# Reshaping a minibinder's interface with a sigma-70 factor

The target was an RNA polymerase sigma-70 factor from Muribaculaceae.

Target sequence: MQENPKESSDVQLLERVHKGDSGALGLLYIRYSARVYDLALHFSGNEKEAEDITQNVFSRLWERRELLTNICSLKAYLFRMTRNEILTLFRHRKVERGYARQQMEKEPQHAPDSSMKVTTTELVEMIDIAIERMPELRKRIFMMSRYDEMTYAEIARHLDISPRTVQYHIGKALNELRKLMDVMVLFV

Starting binder sequence: MTPEEREAVRRLEELQPLKRQLGEAVLVHVAGGGSPALREEAERLQREVDRARDEFERALRAANA

Co-folded model of the target and the binder:
């Protein structure tokens, strides 16, 4: 989509959405849905789930339209809503895997705070979530390198695998995290 | 293009490399075990990105005036 200097700003569109203008929501969807989808897809690994998360984010934006006059950064608001949907998806997956009968108390997440831009802390938190979701061997190798400060040779000996296999998994981990970061900076 | 539109384009061209640098700095911080020095560099770059984005948005509003 070509940048047009006369296009309505996020603030102008949010004011229209606040007043019940669904056409303005449609324009925000066109502007931002691909970013939301790409972030959701990275974590879900599933196009249908990423589509569902995207629809939920924009439905929630509409449902909470009375709050939109206080939004400092729409990109940050969308980032946080998408993160919350991703975390909800992961909780749902745990229930489906047979943890359903033991309900952990979790306070419902309130609507995201709209007063701040995306912070380095939030970016790091998403990277940490991505690391937690890696295949078990890759996660172990990455964590040993990152937190235990082990050399590739030390990791290889500890896990009884080749140093080349260790290097491969580190490289795949970093490539995956770089792709995630490329998506997340679109919200900054 | 008007001068205001030209300025907005220039600001956008300055902003995009800073976003890439921020992304690299965050990854370096995570890969480096979360050292405070690497975290401080990522936060410095985030402030640069925030400033550059604010300047771009200001220029864009001026082009739309």
């Amino acid at each position: 989509m070509q940048e047009n200097p006369k296009e309505s700003s996020d603030v102008q569109l949010l004011e229209r959405v606040h007043k019940g203008d669904s056409g303005a929501l449609g324009l925000l969807y066109i502007r931002y849905s691909a970013r939301v989808y790409d972030l959701a897809l990275h974590f879900s690994g599933n196009e249908k789930e990423a589509e569902d998360i995207t629809q939920n984010v924009f439905s929630r934006l509409w449902e909470r339209r009375e709050l939109l006059t206080n939004i400092c950064s729409l990109k940050a608001y969308l980032f946080r809503m998408t993160r919350n949907e991703i975390l909800t998806l992961f909780r749902h997956r745990k229930v489906e895997r047979g943890y359903a009968r033991q309900q952990m108390e979790k306070e419902p997440q309130h609507a995201p705070d709209s007063s701040m831009k995306v912070t380095t802390t939030e970016l790091v938190e998403m990277i940490d979530i991505a690391i937690e979701r890696m295949p078990e061997l890759r996660k172990r190798i990455f964590m040993m390198s990152r937190y235990d400060e082990m050399t590739y040779a030390e990791i290889a000996r500890h896990l009884d695998i080749s140093p080349r296999t260790v290097q491969y998994h580190i490289g795949k981990a970093l490539n995956e995290l770089r792709k995630l970061m490329d998506v997340m900076v679109l919200f900054v | 293009m008007t001068p205001e539109e030209r300025e907005a384009v220039r600001r956008l061209e300055e902003l995009q490399p800073l976003k890439r640098q921020l992304g690299e700095a965050v990854l370096v911080h995570v890969a480096g075990g979360g050292s405070p020095a690497l975290r401080e560099e990522a936060e410095r770059l985030q402030r640069e990105v925030d400033r550059a984005r604010d300047e771009f948005e200001r220029a864009l509003r001026a082009a739309n005036a």

The structures and binding changes described here are a computer model's predictions, and none was observed in an experiment.

## The binder's first helix and C-terminal end

The first design combined L22V with N64L and came out far behind the starting binder in the prediction. Binder Leu22 had grazed target Leu123 and Val188, whereas the shorter valine reached only Leu123. Binder Asn64 had hydrogen-bonded to the backbone of target Pro5, which a leucine side chain cannot do, and Leu64 lay against target Glu7 instead. Either swap could have been responsible.

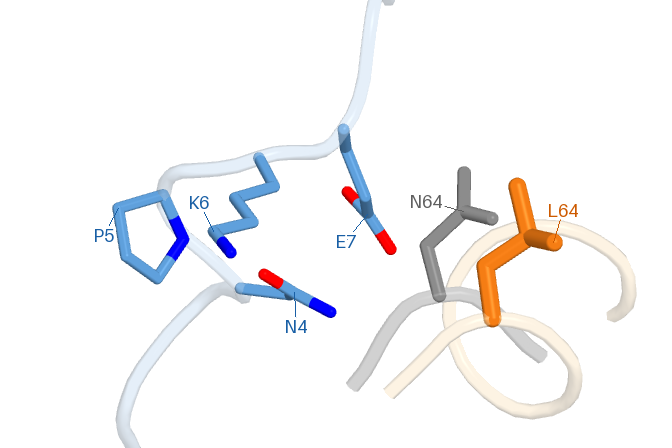
N64L beside target Asn4, Pro5, Lys6 and Glu7, with the old side chain in gray, the new one in orange and target residues in blue. These views use one predicted model apiece and draw its polar contacts as dashes; the text goes by what most predictions agree on, which may be fewer bonds.

Pairing L27P with N64V gave a large predicted loss. Binder Leu27 had nestled against target Leu177, Arg178 and Met181, but the altered binder could not be placed reliably. Proline lacks the backbone NH that a helix needs, making it the likelier culprit, although valine also removed the polar group at binder position 64.

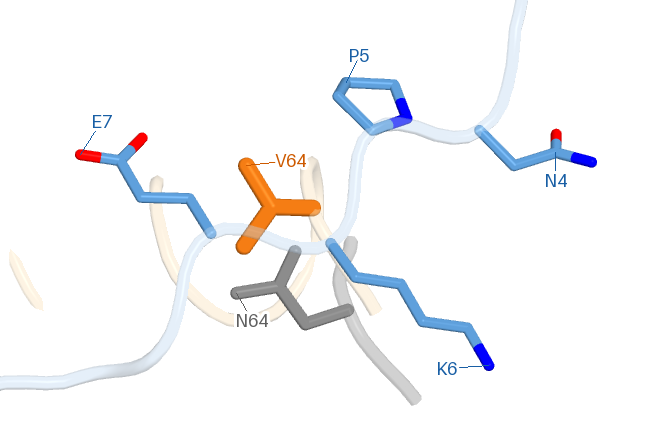
N64V near the target stretch from Asn4 to Glu7.

V30D together with Q46Y was expected to hurt badly. Binder Val30 had rested on target Val124, Ile127 and Arg146, while binder Gln46 hydrogen-bonded to target Val118 and Thr120. No trustworthy complex emerged. Plausibly, aspartate was costly to bury in a mostly greasy patch, or tyrosine was too bulky to keep glutamine's bonds.

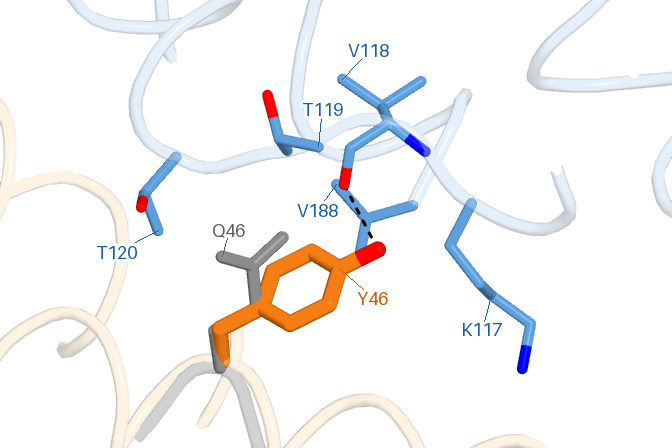
Q46Y with target Lys117, Val118, Thr119, Thr120 and Val188.

With G23A and A31V, predicted binding improved. Binder Gly23 had only brushed target Met181 and Val185, and alanine's methyl group now sat against Met181. Binder Val31 kept alanine's faint contact with target Arg146 and Leu174 and just reached Phe142. Better packing and alanine's stronger helix preference may both have helped, though the swaps were not tested separately. This design became the running best.

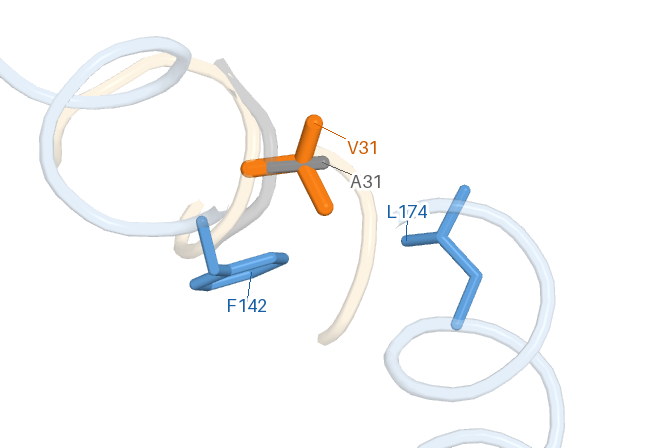
A31V facing target Phe142 and Leu174.

## Around target Thr120, Arg178 and Met181

Adding G33W and R39T to that design reduced predicted binding sharply. In the binder's loop, Gly33 had skimmed target Arg146, and tryptophan leaned on target Tyr147. On the second helix, binder Arg39 had lain against target Thr120 and hydrogen-bonded to Thr121. The short threonine did neither, and binder Glu43 also let go of target Thr120.

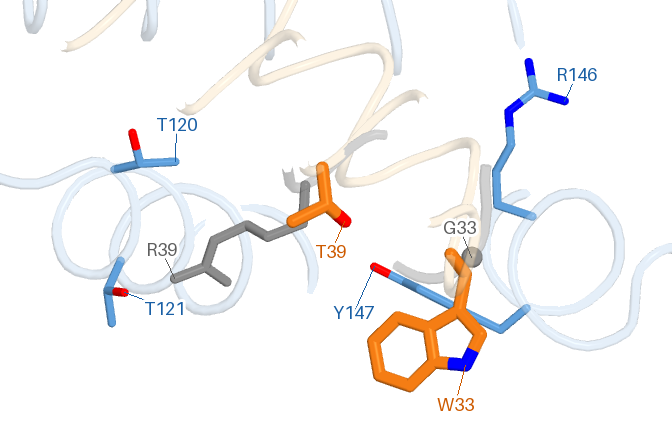
G33W and R39T with target Thr120, Thr121, Arg146 and Tyr147.

R39N alone came out behind the running best in the prediction. Binder Asn39 made no lasting contact with the target, and binder Glu43 again lost its hold on target Thr120. Asparagine and threonine can both form hydrogen bonds, so what they lacked was probably arginine's reach. Arginine may also have helped position Glu43, one helical turn away.

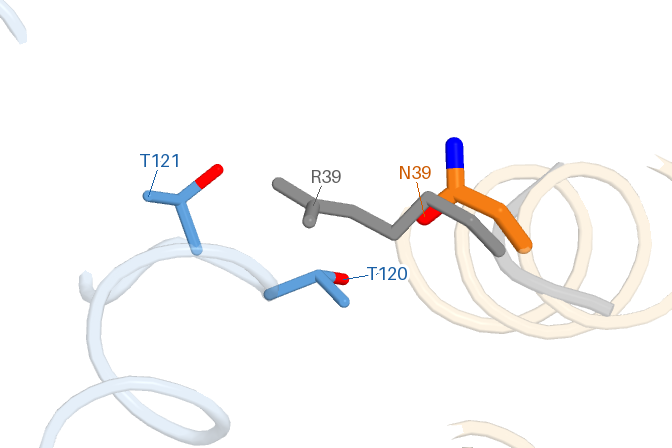
R39N opposite target Thr120 and Thr121.

The next design, E5K with A23R, produced a large predicted loss. Binder position 5 had no stable contact before or after. Binder Arg23 kept alanine's packing against target Met181 and formed a salt bridge with target Asp182, but it also brought positive charge close to target Arg178. That repulsion may have outweighed the bridge, though an indirect effect of E5K cannot be excluded.

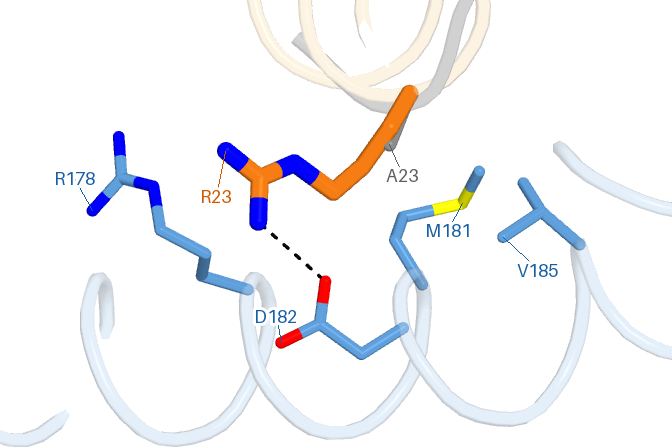
A23R among target Arg178, Met181, Asp182 and Val185.

V31I plus N64Y left predicted binding essentially unchanged. Binder Ile31 settled against target Leu174, which valine had only grazed. Binder Tyr64 lay on target Pro5, whereas Asn64 in the running best merely brushed target Lys6 and Glu7. The closer packing brought no evident benefit, and neither swap was kept.

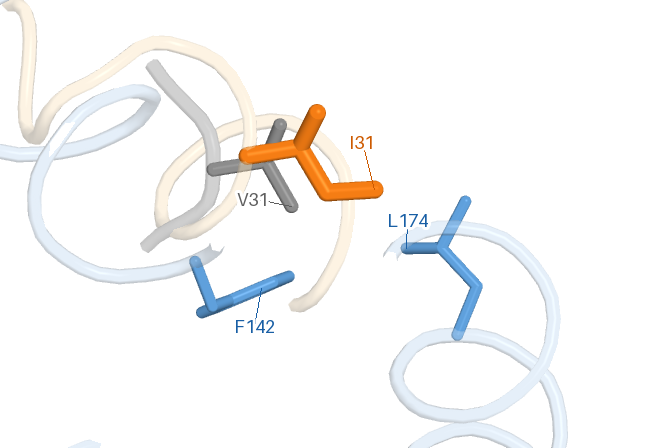
V31I next to target Phe142 and Leu174.

On its own, L27E was expected to hurt severely. The model found no dependable arrangement for the complex. Binder Leu27 had contacted target Arg178, which might seem a good partner for glutamate, but also the nonpolar Leu177 and Met181. This single swap suggests that the site needed hydrophobic packing much more than an opposite charge.

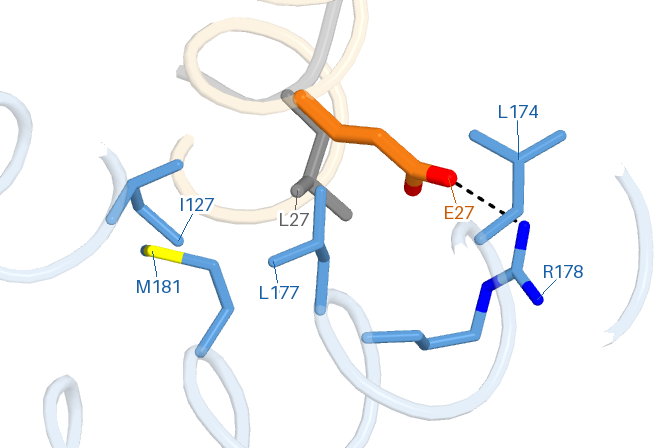
L27E surrounded by target Ile127, Leu174, Leu177, Arg178 and Met181.

A design carrying E24Y and D50E fell far behind in the prediction. Binder Glu24 had formed a salt bridge with target Arg178, and tyrosine found no steady partner. At binder position 50, the longer glutamate turned a glancing contact with target Lys117 into packing. Losing the bridge was the more likely cause.

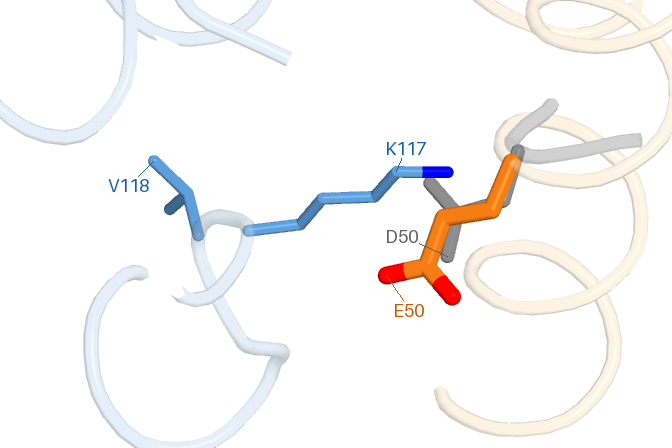
D50E alongside target Lys117 and Val118.

The single swap E43Y brought a predicted loss. Like glutamate, binder Tyr43 rested on target Thr120, and it added a hydrogen bond to Thr121. Binder Val31 and Gln46 also gained packing, on target Leu174 and Thr119 respectively. However, binder Arg39 lost its contacts with target Thr120 and Thr121, so the ring seems to have displaced a more useful residue.

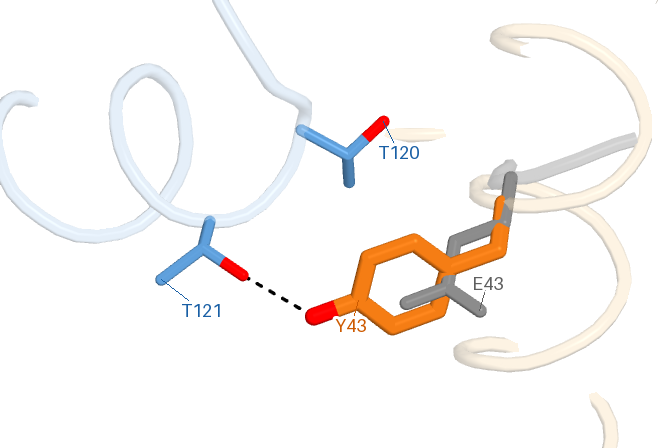
E43Y beside target Thr120 and Thr121.

Q46E, also made alone, brought a predicted gain. In the running best, binder Gln46 had hydrogen-bonded to the backbone of target Val118. Glutamate instead lay against target Thr119 and bonded to both the backbone and side chain of Thr120. A carboxylate accepts hydrogen bonds well from a backbone NH and a hydroxyl, which probably explains the benefit. The swap joined G23A and A31V in the running best.

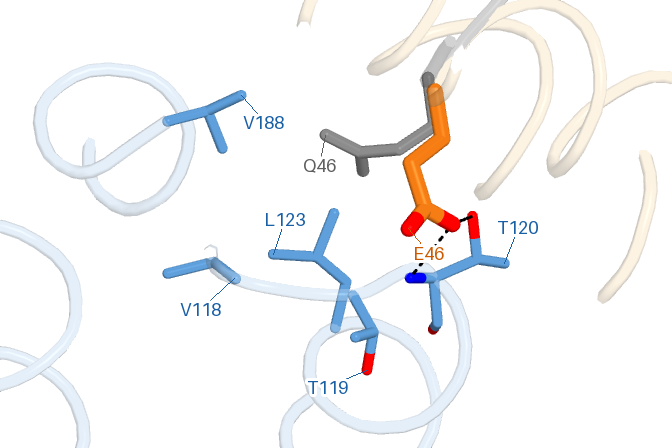
Q46E with target Val118, Thr119, Thr120, Leu123 and Val188.

## The target's hydrophobic face and the binder's loop

Predicted binding was reduced by A23K with A42L. Binder Lys23 stayed on target Met181, as alanine had, and added a salt bridge to Asp182, while binder Lys19 gained contact with target Val185. Binder Leu42 pressed on target Thr120, which Ala42 had scarcely reached, but binder Arg39 and Glu43 lost their contacts there. Leucine may have crowded them out, although lysine could share the blame.

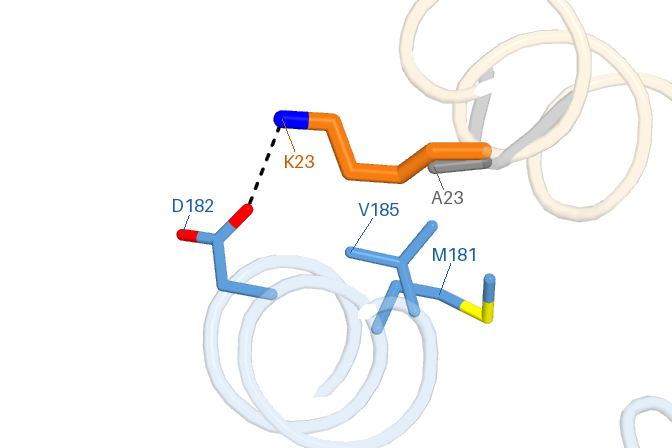
A23K near target Met181, Asp182 and Val185.

R20Q and L22F together came out ahead in the prediction. Binder Arg20 had no steady contact, and glutamine only brushed target Val185. Binder Phe22 packed against target Thr120, Leu123 and Val188, all of which leucine had merely grazed. Binder Lys19, Ala23 and Val31 also gained packing, on target Val188, Val185 and Leu174 respectively. The ring plausibly filled a gap, but its share of the gain was not isolated. Both swaps were carried forward.

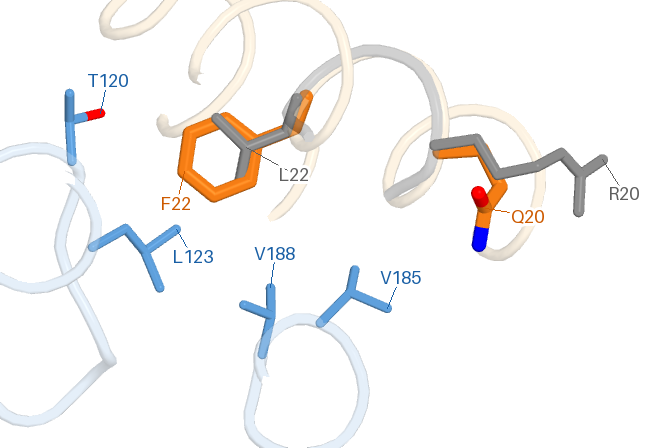
L22F and R20Q with target Thr120, Leu123, Val185 and Val188.

Combining A23W with G33Y led to a large predicted loss. Binder Ala23 had sat against target Val185, and binder Gly33 had lightly touched target Arg146 and Tyr147. The new complex was too uncertain to interpret. Tryptophan may have been too big for the space, or the loop may have needed glycine's flexibility.

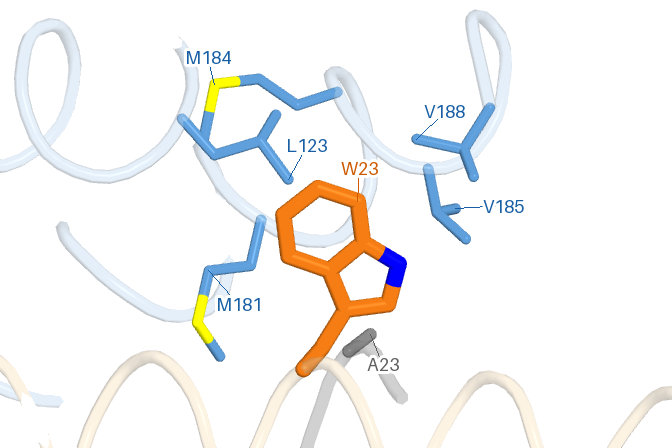
A23W amid target Leu123, Met181, Met184, Val185 and Val188.

L27D with A42L greatly reduced predicted binding. Binder Leu27 had been lying on target Leu177 and Arg178, with binder Ala42 just reaching target Thr120, and no reliable placement survived the swaps. A42L may have contributed, but the result matched those for proline and glutamate at position 27, again pointing to a need for leucine's nonpolar bulk.

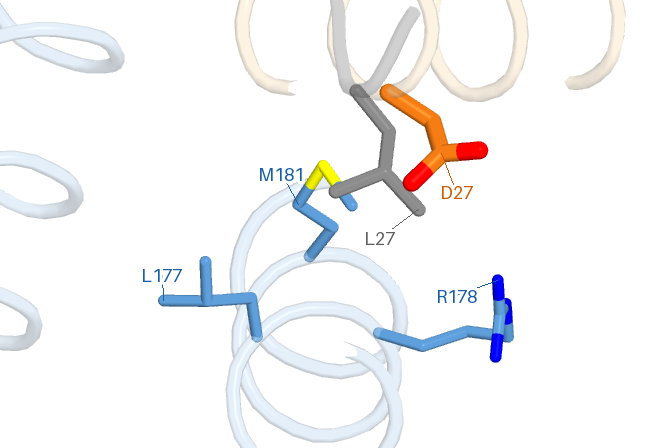
L27D facing target Leu177, Arg178 and Met181.

V31F paired with G32N was expected to help. Binder Val31 had packed only against target Leu174, while phenylalanine spread across Phe142, Leu174, Leu177 and Arg178. Binder Asn32 brushed target Arg146, where glycine had made no lasting contact. Nearby, binder Gly33 gained a backbone-to-backbone hydrogen bond with target Arg146 and binder Leu27 regained target Met181, although binder Val30 left target Val124. The ring may have covered a patch too broad for valine or isoleucine, and asparagine may have reshaped the loop. Both swaps were kept.

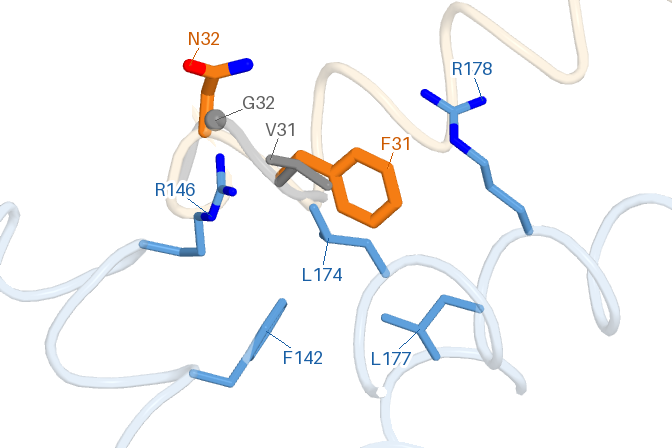
V31F and G32N with target Phe142, Arg146, Leu174, Leu177 and Arg178.

## The interface as a whole

That design was the best overall and came out far ahead of the starting binder in the prediction. It carried R20Q, L22F, G23A, A31F (by way of valine), G32N and Q46E.

Final binder sequence: MTPEEREAVRRLEELQPLKQQFAEAVLVHVFNGGSPALREEAERLEREVDRARDEFERALRAANA

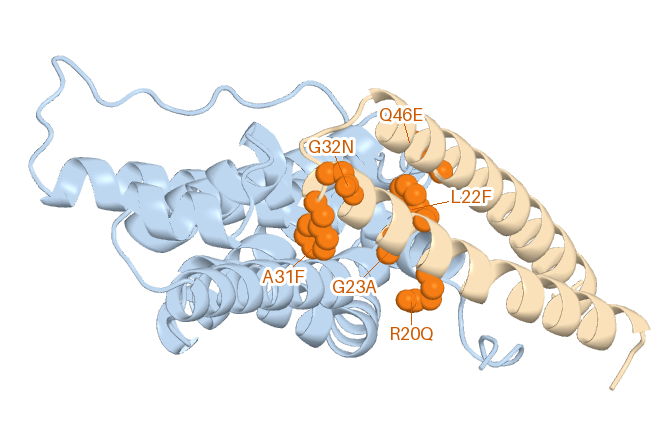
The whole final complex, with the target in pale blue, the binder in pale orange and side chains that differ from the start as orange spheres.

The predictions favored a hydrophobic stripe along the binder's first helix. Phe22 covered target Leu123 and Val188 at one end, and Phe31 covered target Phe142 and Leu174 at the other. Between them, binder Ala23, Val26, Leu27 and Val30 met a surface that included target Ile127, Leu177, Met181 and Val185. The case for Leu27 was the most direct, while both phenylalanines arrived in paired swaps.

Around that stripe, the model preferred well-placed polar side chains: binder Glu24 for target Arg178, the long binder Arg39 for target Thr120 and Thr121, and binder Glu46 for the backbone and hydroxyl of target Thr120.

The predictions argued against acidic residues or proline at binder position 27, short side chains at 39, and bulk at 43 that displaced Arg39. Less certainly, since the swaps came in pairs, they disfavored charge at 30, large residues at 23, leucine at 42 and the loss of Glu24. A new contact tended to pay off only when the binder also kept these anchors.